Biochemist: A phenylalanine at the very end of the chain marks this site on DNA recombination-mediator protein A.

The target sequence is: MIKNSVALIGSREIPTKLYNILIKGGKYISDQGVLGLSGGAPGSDYNFMKEYSHDLRCIIIPHLGFNNHYKEPGIHVFTDFNKELQDKSANIIRRFYPKLDSCSKTVKHLQCRNCMQILSPTLEDPVDSVIFWAPEDKFGNVSGGTRTAVYLARSLGIKTYNLNNFMIMEEFKEMIGYTDPSLDWLF

The starting 63-residue minibinder is: MEALLDRYSGAEKLEFKTIFQEAFQRNTGQPATLEARPGVSRRQLRAIFMEALAELVRRLAAR

Predicted starting complex, target first:
Amino acid sequence: MIKNSVALIGSREIPTKLYNILIKGGKYISDQGVLGLSGGAPGSDYNFMKEYSHDLRCIIIPHLGFNNHYKEPGIHVFTDFNKELQDKSANIIRRFYPKLDSCSKTVKHLQCRNCMQILSPTLEDPVDSVIFWAPEDKFGNVSGGTRTAVYLARSLGIKTYNLNNFMIMEEFKEMIGYTDPSLDWLF
Amino acid sequence: MEALLDRYSGAEKLEFKTIFQEAFQRNTGQPATLEARPGVSRRQLRAIFMEALAELVRRLAAR
Repeated sequence: MIKNSVALIGSREIPTKLYNILIKGGKYISDQGVLGLSGGAPGSDYNFMKEYSHDLRCIIIPHLGFNNHYKEPGIHVFTDFNKELQDKSANIIRRFYPKLDSCSKTVKHLQCRNCMQILSPTLEDPVDSVIFWAPEDKFGNVSGGTRTAVYLARSLGIKTYNLNNFMIMEEFKEMIGYTDPSLDWLF
Repeated sequence: MEALLDRYSGAEKLEFKTIFQEAFQRNTGQPATLEARPGVSRRQLRAIFMEALAELVRRLAAR
């Protein structure tokens, strides 16, 4: 699931039972020395990155103050990047979000920064994999705002791991050494 | 995997616990205690759980 870099993203609304799994997963991945990319959003992004090393995180927010994120080590504001990077991000994202130019400035920046979660702020350093949580049907249709990042990654042949899939979640829990407390009553 | 038990009554869950503890000891050689839990891989624990669930289903169908 992980090598040198990983995007850690997903839905803003997630079941509360996932919170500790994502926090421990992010901590484990950080402890392996892996570069972790995310968007600073509530829910998945926040819980993955909550205990992540500040030296190994790369959080790209659409604007200053997004979800109580400010300029700190490993936190970047999309609008602070030069115009060439912002324009290139928009060009890439239009393929996966055709309504980009008709949406609000806030939505535009949010979608464009999704590009950097996958390609890094350079737009030339794709992550080795994506670990995420979002609703997904059997045809690969991902729900919500996470879809643009996931579809970009898949179009580049980057492996994506949806923790909403039962066996993928089981592999993740095994990798991170997670012990489900809901089974304690059996012992 | 714990959600697989949501359809069962409290009494059926207690029966499952007994079946699980017997399967745990049979497969690991140790009683099913919290002290023994870390010595069992997640894959093995899942296999023991599913074995016990299959036995519960078999007993309920025979009633």

Structural biologist: That is target Phe187, which follows Trp185 and Leu186 in a short helix. Every structure and binding effect here is computed, not measured.

Biochemist: Classify the binder mutation p.Thr33Met as affinity-enhancing, affinity-reducing or neutral.

Structural biologist: Affinity-reducing, as predicted. Loop residue Thr33 only grazes target Phe187, yet the methionine candidate has no reliable placement. So marginal a contact hardly explains that.

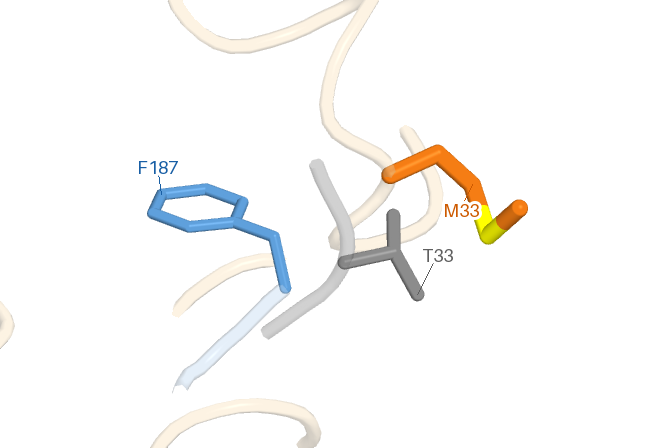
The p.Thr33Met site appears beside target Phe187, with the old side chain gray, the new orange and the target blue. Each close-up shows one of several predicted models, with close polar atoms joined by dashes; the discussion ignores those that don't recur across predictions.

Biochemist: Gain, loss or no change from p.Lys17Trp?

Structural biologist: A large predicted loss. In helix 2, Lys17 hydrogen-bonds to target Trp185's backbone and lies against Trp185 and Leu186. Tryptophan gives no convincing complex, perhaps being too bulky.

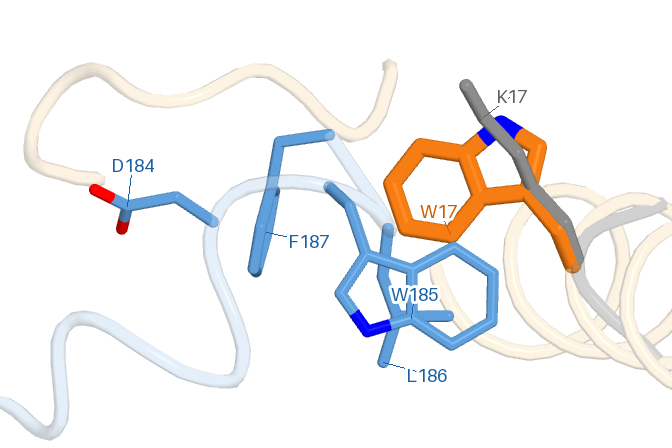
Laid onto the earlier pose, p.Lys17Trp appears with target Trp185, Leu186 and Phe187.

Biochemist: Is p.Phe24Leu favourable or unfavourable for binding?

Structural biologist: Unfavourable, by prediction. Phe24, in helix 2, rests against target Phe187. With leucine the binding mode is uncertain, suggesting that a broad aromatic face matters.

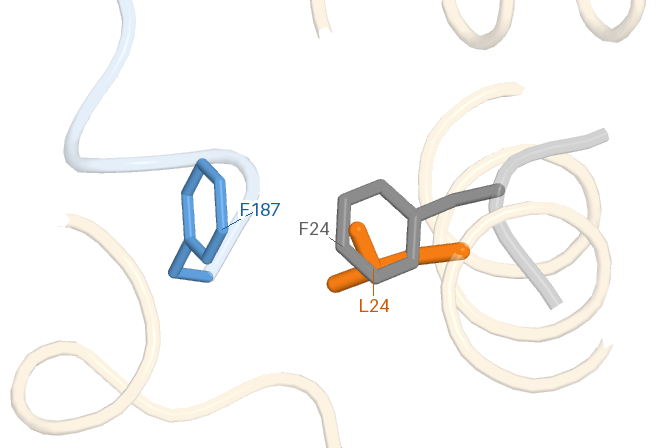
Here p.Phe24Leu is shown with target Phe187.

Biochemist: Does p.Glu2Thr make a weaker binder?

Structural biologist: Yes, it is predicted weaker. Glu2, in helix 1, hydrogen-bonds to target Ser182. Threonine may be too short to reach, and no dependable pose emerges.

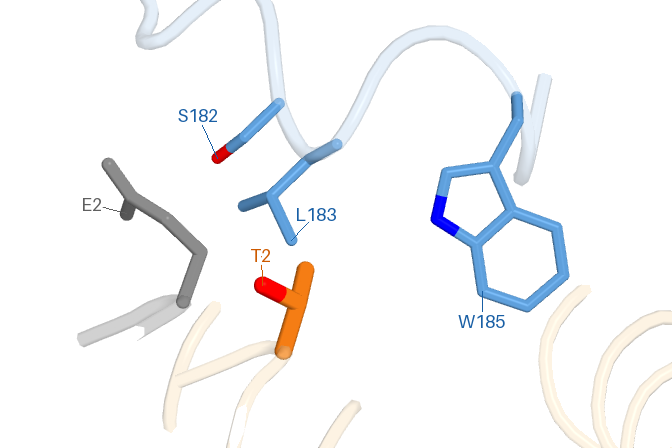
Target Ser182, Leu183 and Trp185 accompany p.Glu2Thr.

Biochemist: How would you classify p.Arg7Pro?

Structural biologist: Affinity-enhancing in the prediction, so it becomes the incumbent, the design that further mutations build on. Neither residue at this loop position steadily touches the target, but binder Met50 gains contact with target Phe166. Proline may stiffen the loop, an indirect effect.

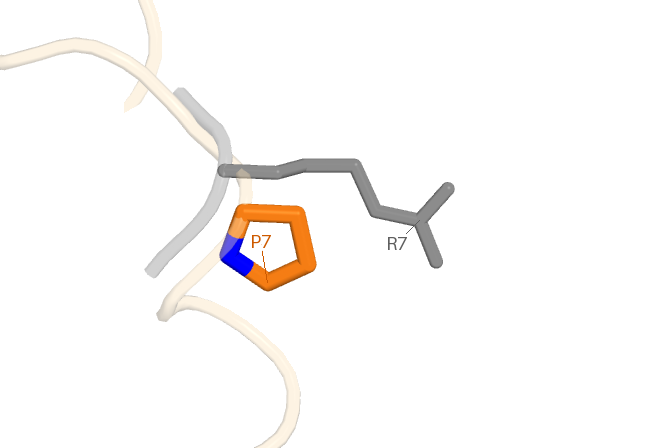
The p.Arg7Pro site has no target residue close enough to draw.

Biochemist: Gain, loss or no change from p.Gln21Met?

Structural biologist: A large computed loss. Gln21, in helix 2, hydrogen-bonds to the backbone of target Leu186. Methionine cannot donate that bond, which probably explains why its complex is poorly defined.

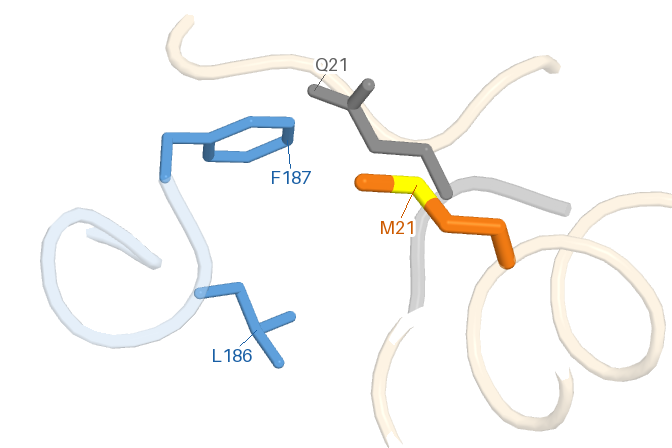
Target Leu186 and Phe187 are drawn with p.Gln21Met.

Biochemist: State whether p.Arg37Met is favourable or unfavourable.

Structural biologist: Predicted to be strongly unfavourable. From helix 3, Arg37 forms a salt bridge with target Asp184, bonds to Asp180's backbone and touches Thr179 and Phe187. Methionine lacks both the charge and the donors, and the candidate finds no trustworthy placement.

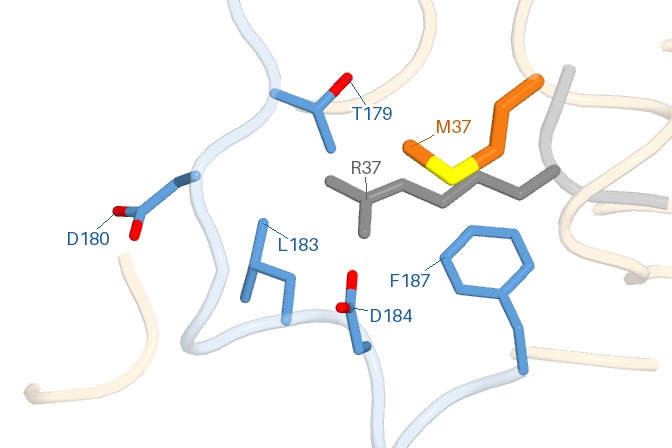
This view shows p.Arg37Met with target Thr179, Asp180, Asp184 and Phe187.

Biochemist: Would p.Phe49Tyr weaken binding?

Structural biologist: Yes, weaker binding is expected. Either ring reaches from helix 4 to target Leu186, so the added hydroxyl may be poorly accommodated in nonpolar surroundings.

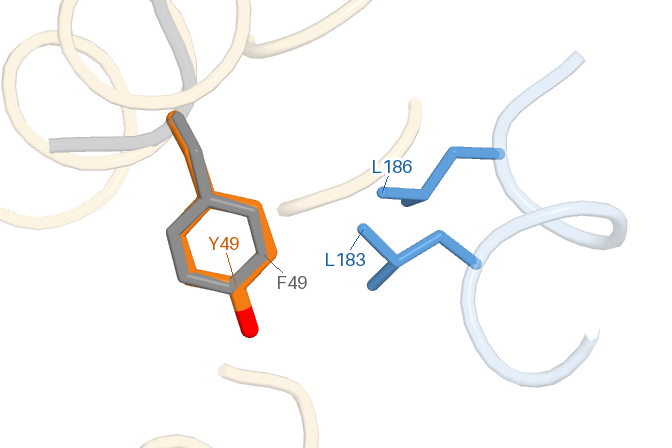
Target Leu183 and Leu186 appear beside p.Phe49Tyr.

Biochemist: Classify p.Phe16Leu for me.

Structural biologist: Sharply affinity-reducing, as modelled. Phe16, in helix 2, presses against target Leu186. Leucine yields no reliable complex, possibly because it underfills the space around that target side chain.

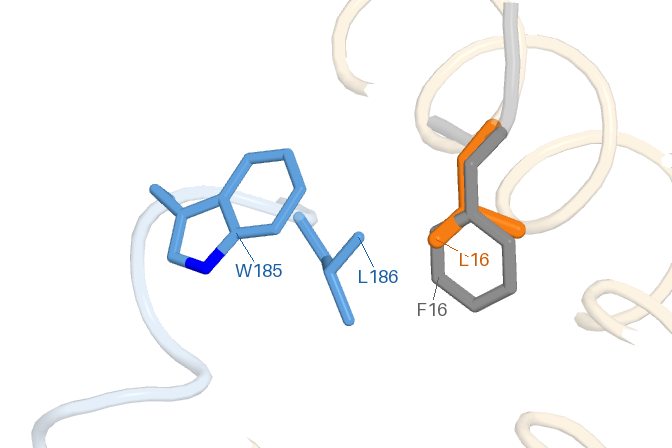
Here p.Phe16Leu appears with target Trp185 and Leu186.

Biochemist: Is p.Lys13Leu a gain, a loss or no change?

Structural biologist: A large predicted loss. Both lysine and leucine merely brush target Trp185 from helix 2, so the contacts leave this unexplained.

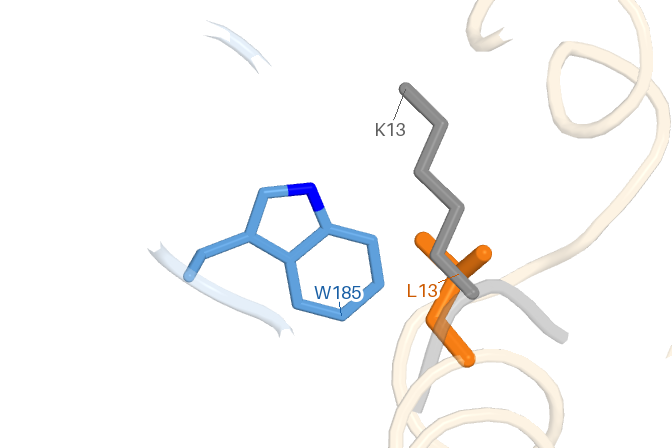
Target Trp185 is drawn beside p.Lys13Leu.

Biochemist: Favourable or unfavourable for p.Leu5Val?

Structural biologist: Strongly unfavourable, by prediction. This helix 1 position still meets target Trp185, and binder Arg42 gains a backbone hydrogen bond with target Glu174. However, binder Met1, Arg46 and Met50 lose their packing against target Leu183, Glu170 and Phe166, respectively. The shorter, branched valine may shift how the binder sits.

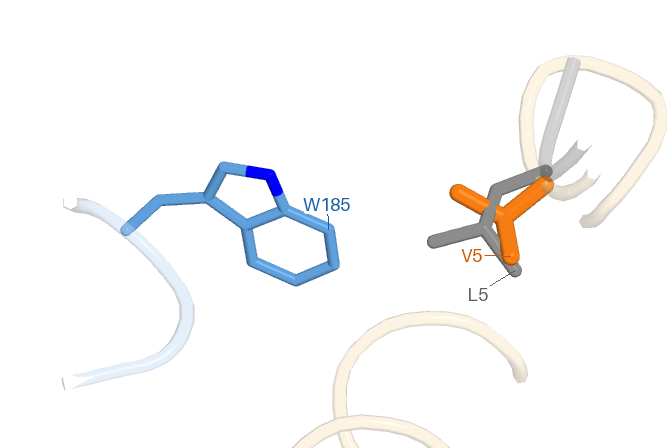
With the old binder laid onto the new pose, p.Leu5Val appears beside target Trp185.

Biochemist: I wonder whether p.Lys17Arg makes a weaker binder.

Structural biologist: Yes, far weaker in the prediction. Arginine keeps lysine's contacts with target Trp185 and Leu186, and binder Arg42 gains the backbone bond with target Glu174. But binder Arg46 and Met50 lose packing against target Glu170 and Phe166. As with tryptophan, extra bulk may disturb the fit.

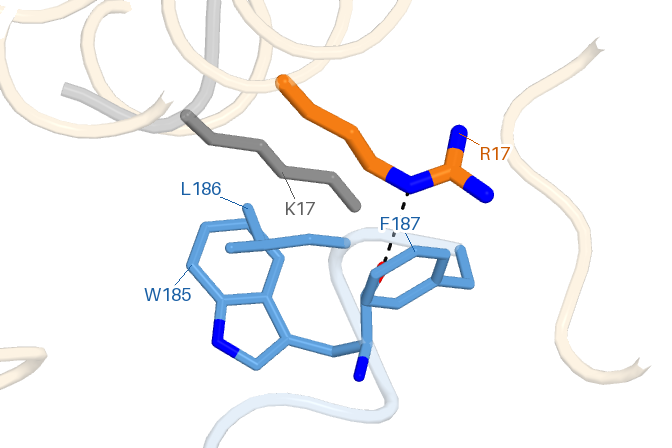
Target Trp185, Leu186 and Phe187 accompany p.Lys17Arg.

Biochemist: Is p.Phe24Trp affinity-enhancing, affinity-reducing or neutral?

Structural biologist: Predicted affinity-enhancing, and it joins Pro7 in the incumbent. The partner remains target Phe187, which the larger ring plausibly covers better. That also fits leucine's poorer showing here.

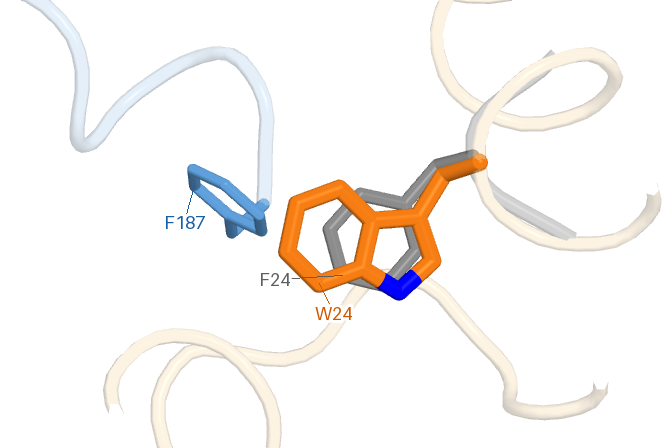
This view shows p.Phe24Trp with target Phe187.

Biochemist: Gain, loss or no change from p.Arg42Tyr?

Structural biologist: A large modelled loss. Arg42, in helix 4, forms salt bridges with target Glu170 and Asp180 and bonds to Tyr178's backbone, despite target Lys173's like charge nearby. Tyrosine hydrogen-bonds to Glu170 but gives up those links. Other contacts rearrange, including a new bridge from binder Arg46 to target Glu174, apparently without compensating.

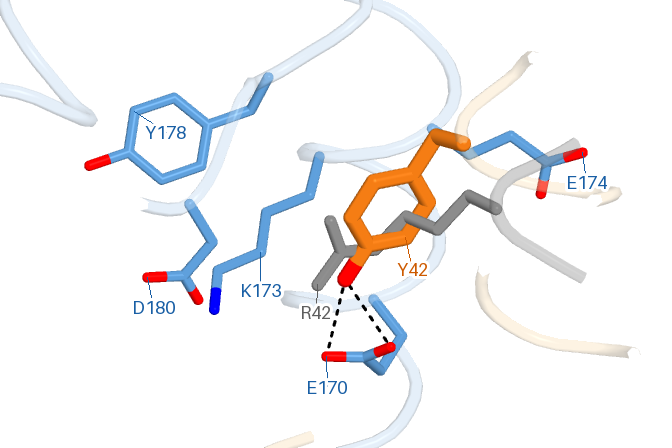
Target Glu170, Lys173, Glu174, Tyr178 and Asp180 are drawn with p.Arg42Tyr.

Biochemist: State whether p.Ala3Glu is favourable or unfavourable.

Structural biologist: Favourable, as computed, so the incumbent takes it on. Ala3, in helix 1, has no steady target contact. Glutamate just skims target Phe166, while binder Met1 gains packing against that ring, so the benefit may be indirect.

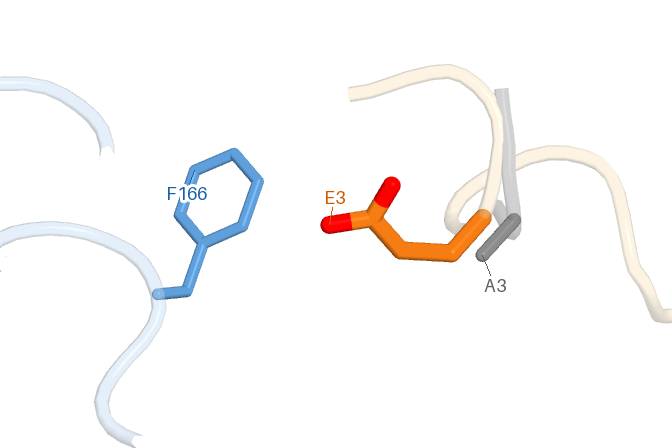
Here p.Ala3Glu appears with target Phe166.

Biochemist: Does p.Arg43Ser weaken binding?

Structural biologist: Not weaker, just about equivalent in the prediction, and the incumbent stays. Although Arg43, in helix 4, pairs with target Glu174 in the starting design, it has no steady partner in the incumbent, and serine finds none. Binder Arg37 loses packing against target Thr179, seemingly at little cost.

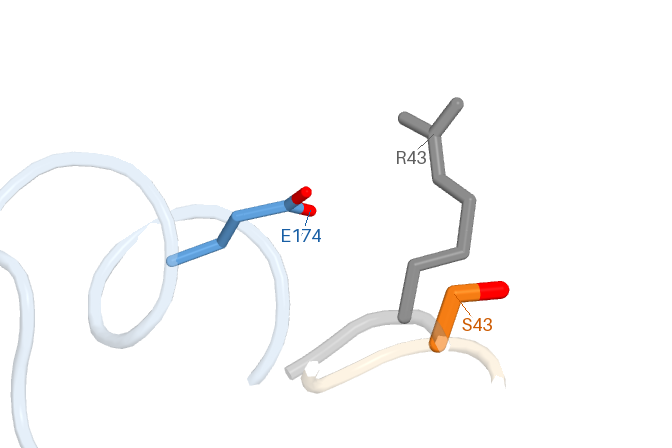
Target Glu174 is shown with p.Arg43Ser.

Biochemist: How do you classify p.Glu2Lys?

Structural biologist: Strongly affinity-reducing, by prediction. The hydrogen bond to target Ser182 disappears, and lysine only grazes target Trp185 and Leu186. Together with threonine, this suggests that the position needs an acceptor with sufficient reach.

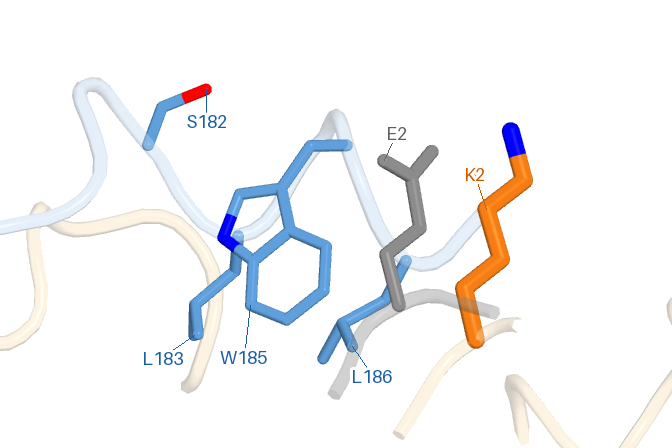
This view shows p.Glu2Lys with target Ser182, Leu183, Trp185 and Leu186.

Biochemist: Which candidate ranks highest overall?

Structural biologist: The one carrying p.Ala3Glu/p.Arg7Pro/p.Phe24Trp. It is predicted to bind far better than the start, with a confidently modelled interface.

Its sequence is: MEELLDPYSGAEKLEFKTIFQEAWQRNTGQPATLEARPGVSRRQLRAIFMEALAELVRRLAAR

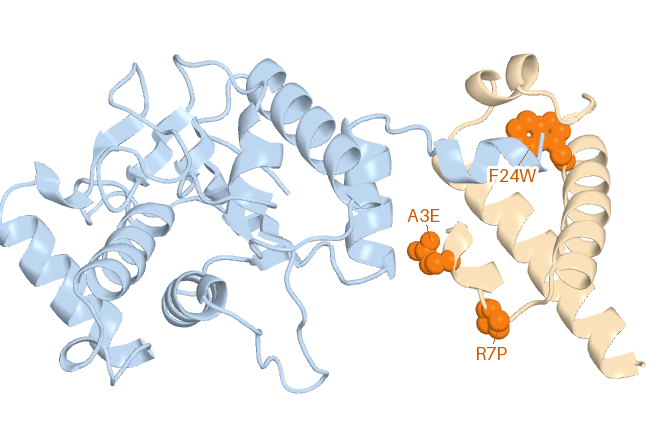
The whole final complex shows the target pale blue, the binder pale orange and the side chains of p.Ala3Glu/p.Arg7Pro/p.Phe24Trp as orange spheres.

Biochemist: So what does this target want from a binder?

Structural biologist: The predictions favour large nonpolar side chains around its tail: binder Leu5 against target Trp185, binder Phe16 and Phe49 against target Leu186, and binder Trp24 against target Phe187. They also favour well-fitted hydrogen bonds, from binder Lys17 and Gln21 to the tail's backbone and between binder Glu2 and target Ser182. Binder Arg37 and Arg42 supply positive charge for the target's acidic residues. The binder's Glu3, Pro7 and Lys13 are preferred too, though they make little or no direct contact.

The same predictions argue against shrinking the hydrophobic contacts, adding a hydroxyl at binder position 49, enlarging Lys17, or removing those hydrogen bonds and the salt bridges of Arg37 and Arg42. Even a conservative mutation that keeps its own contacts can cost predicted affinity.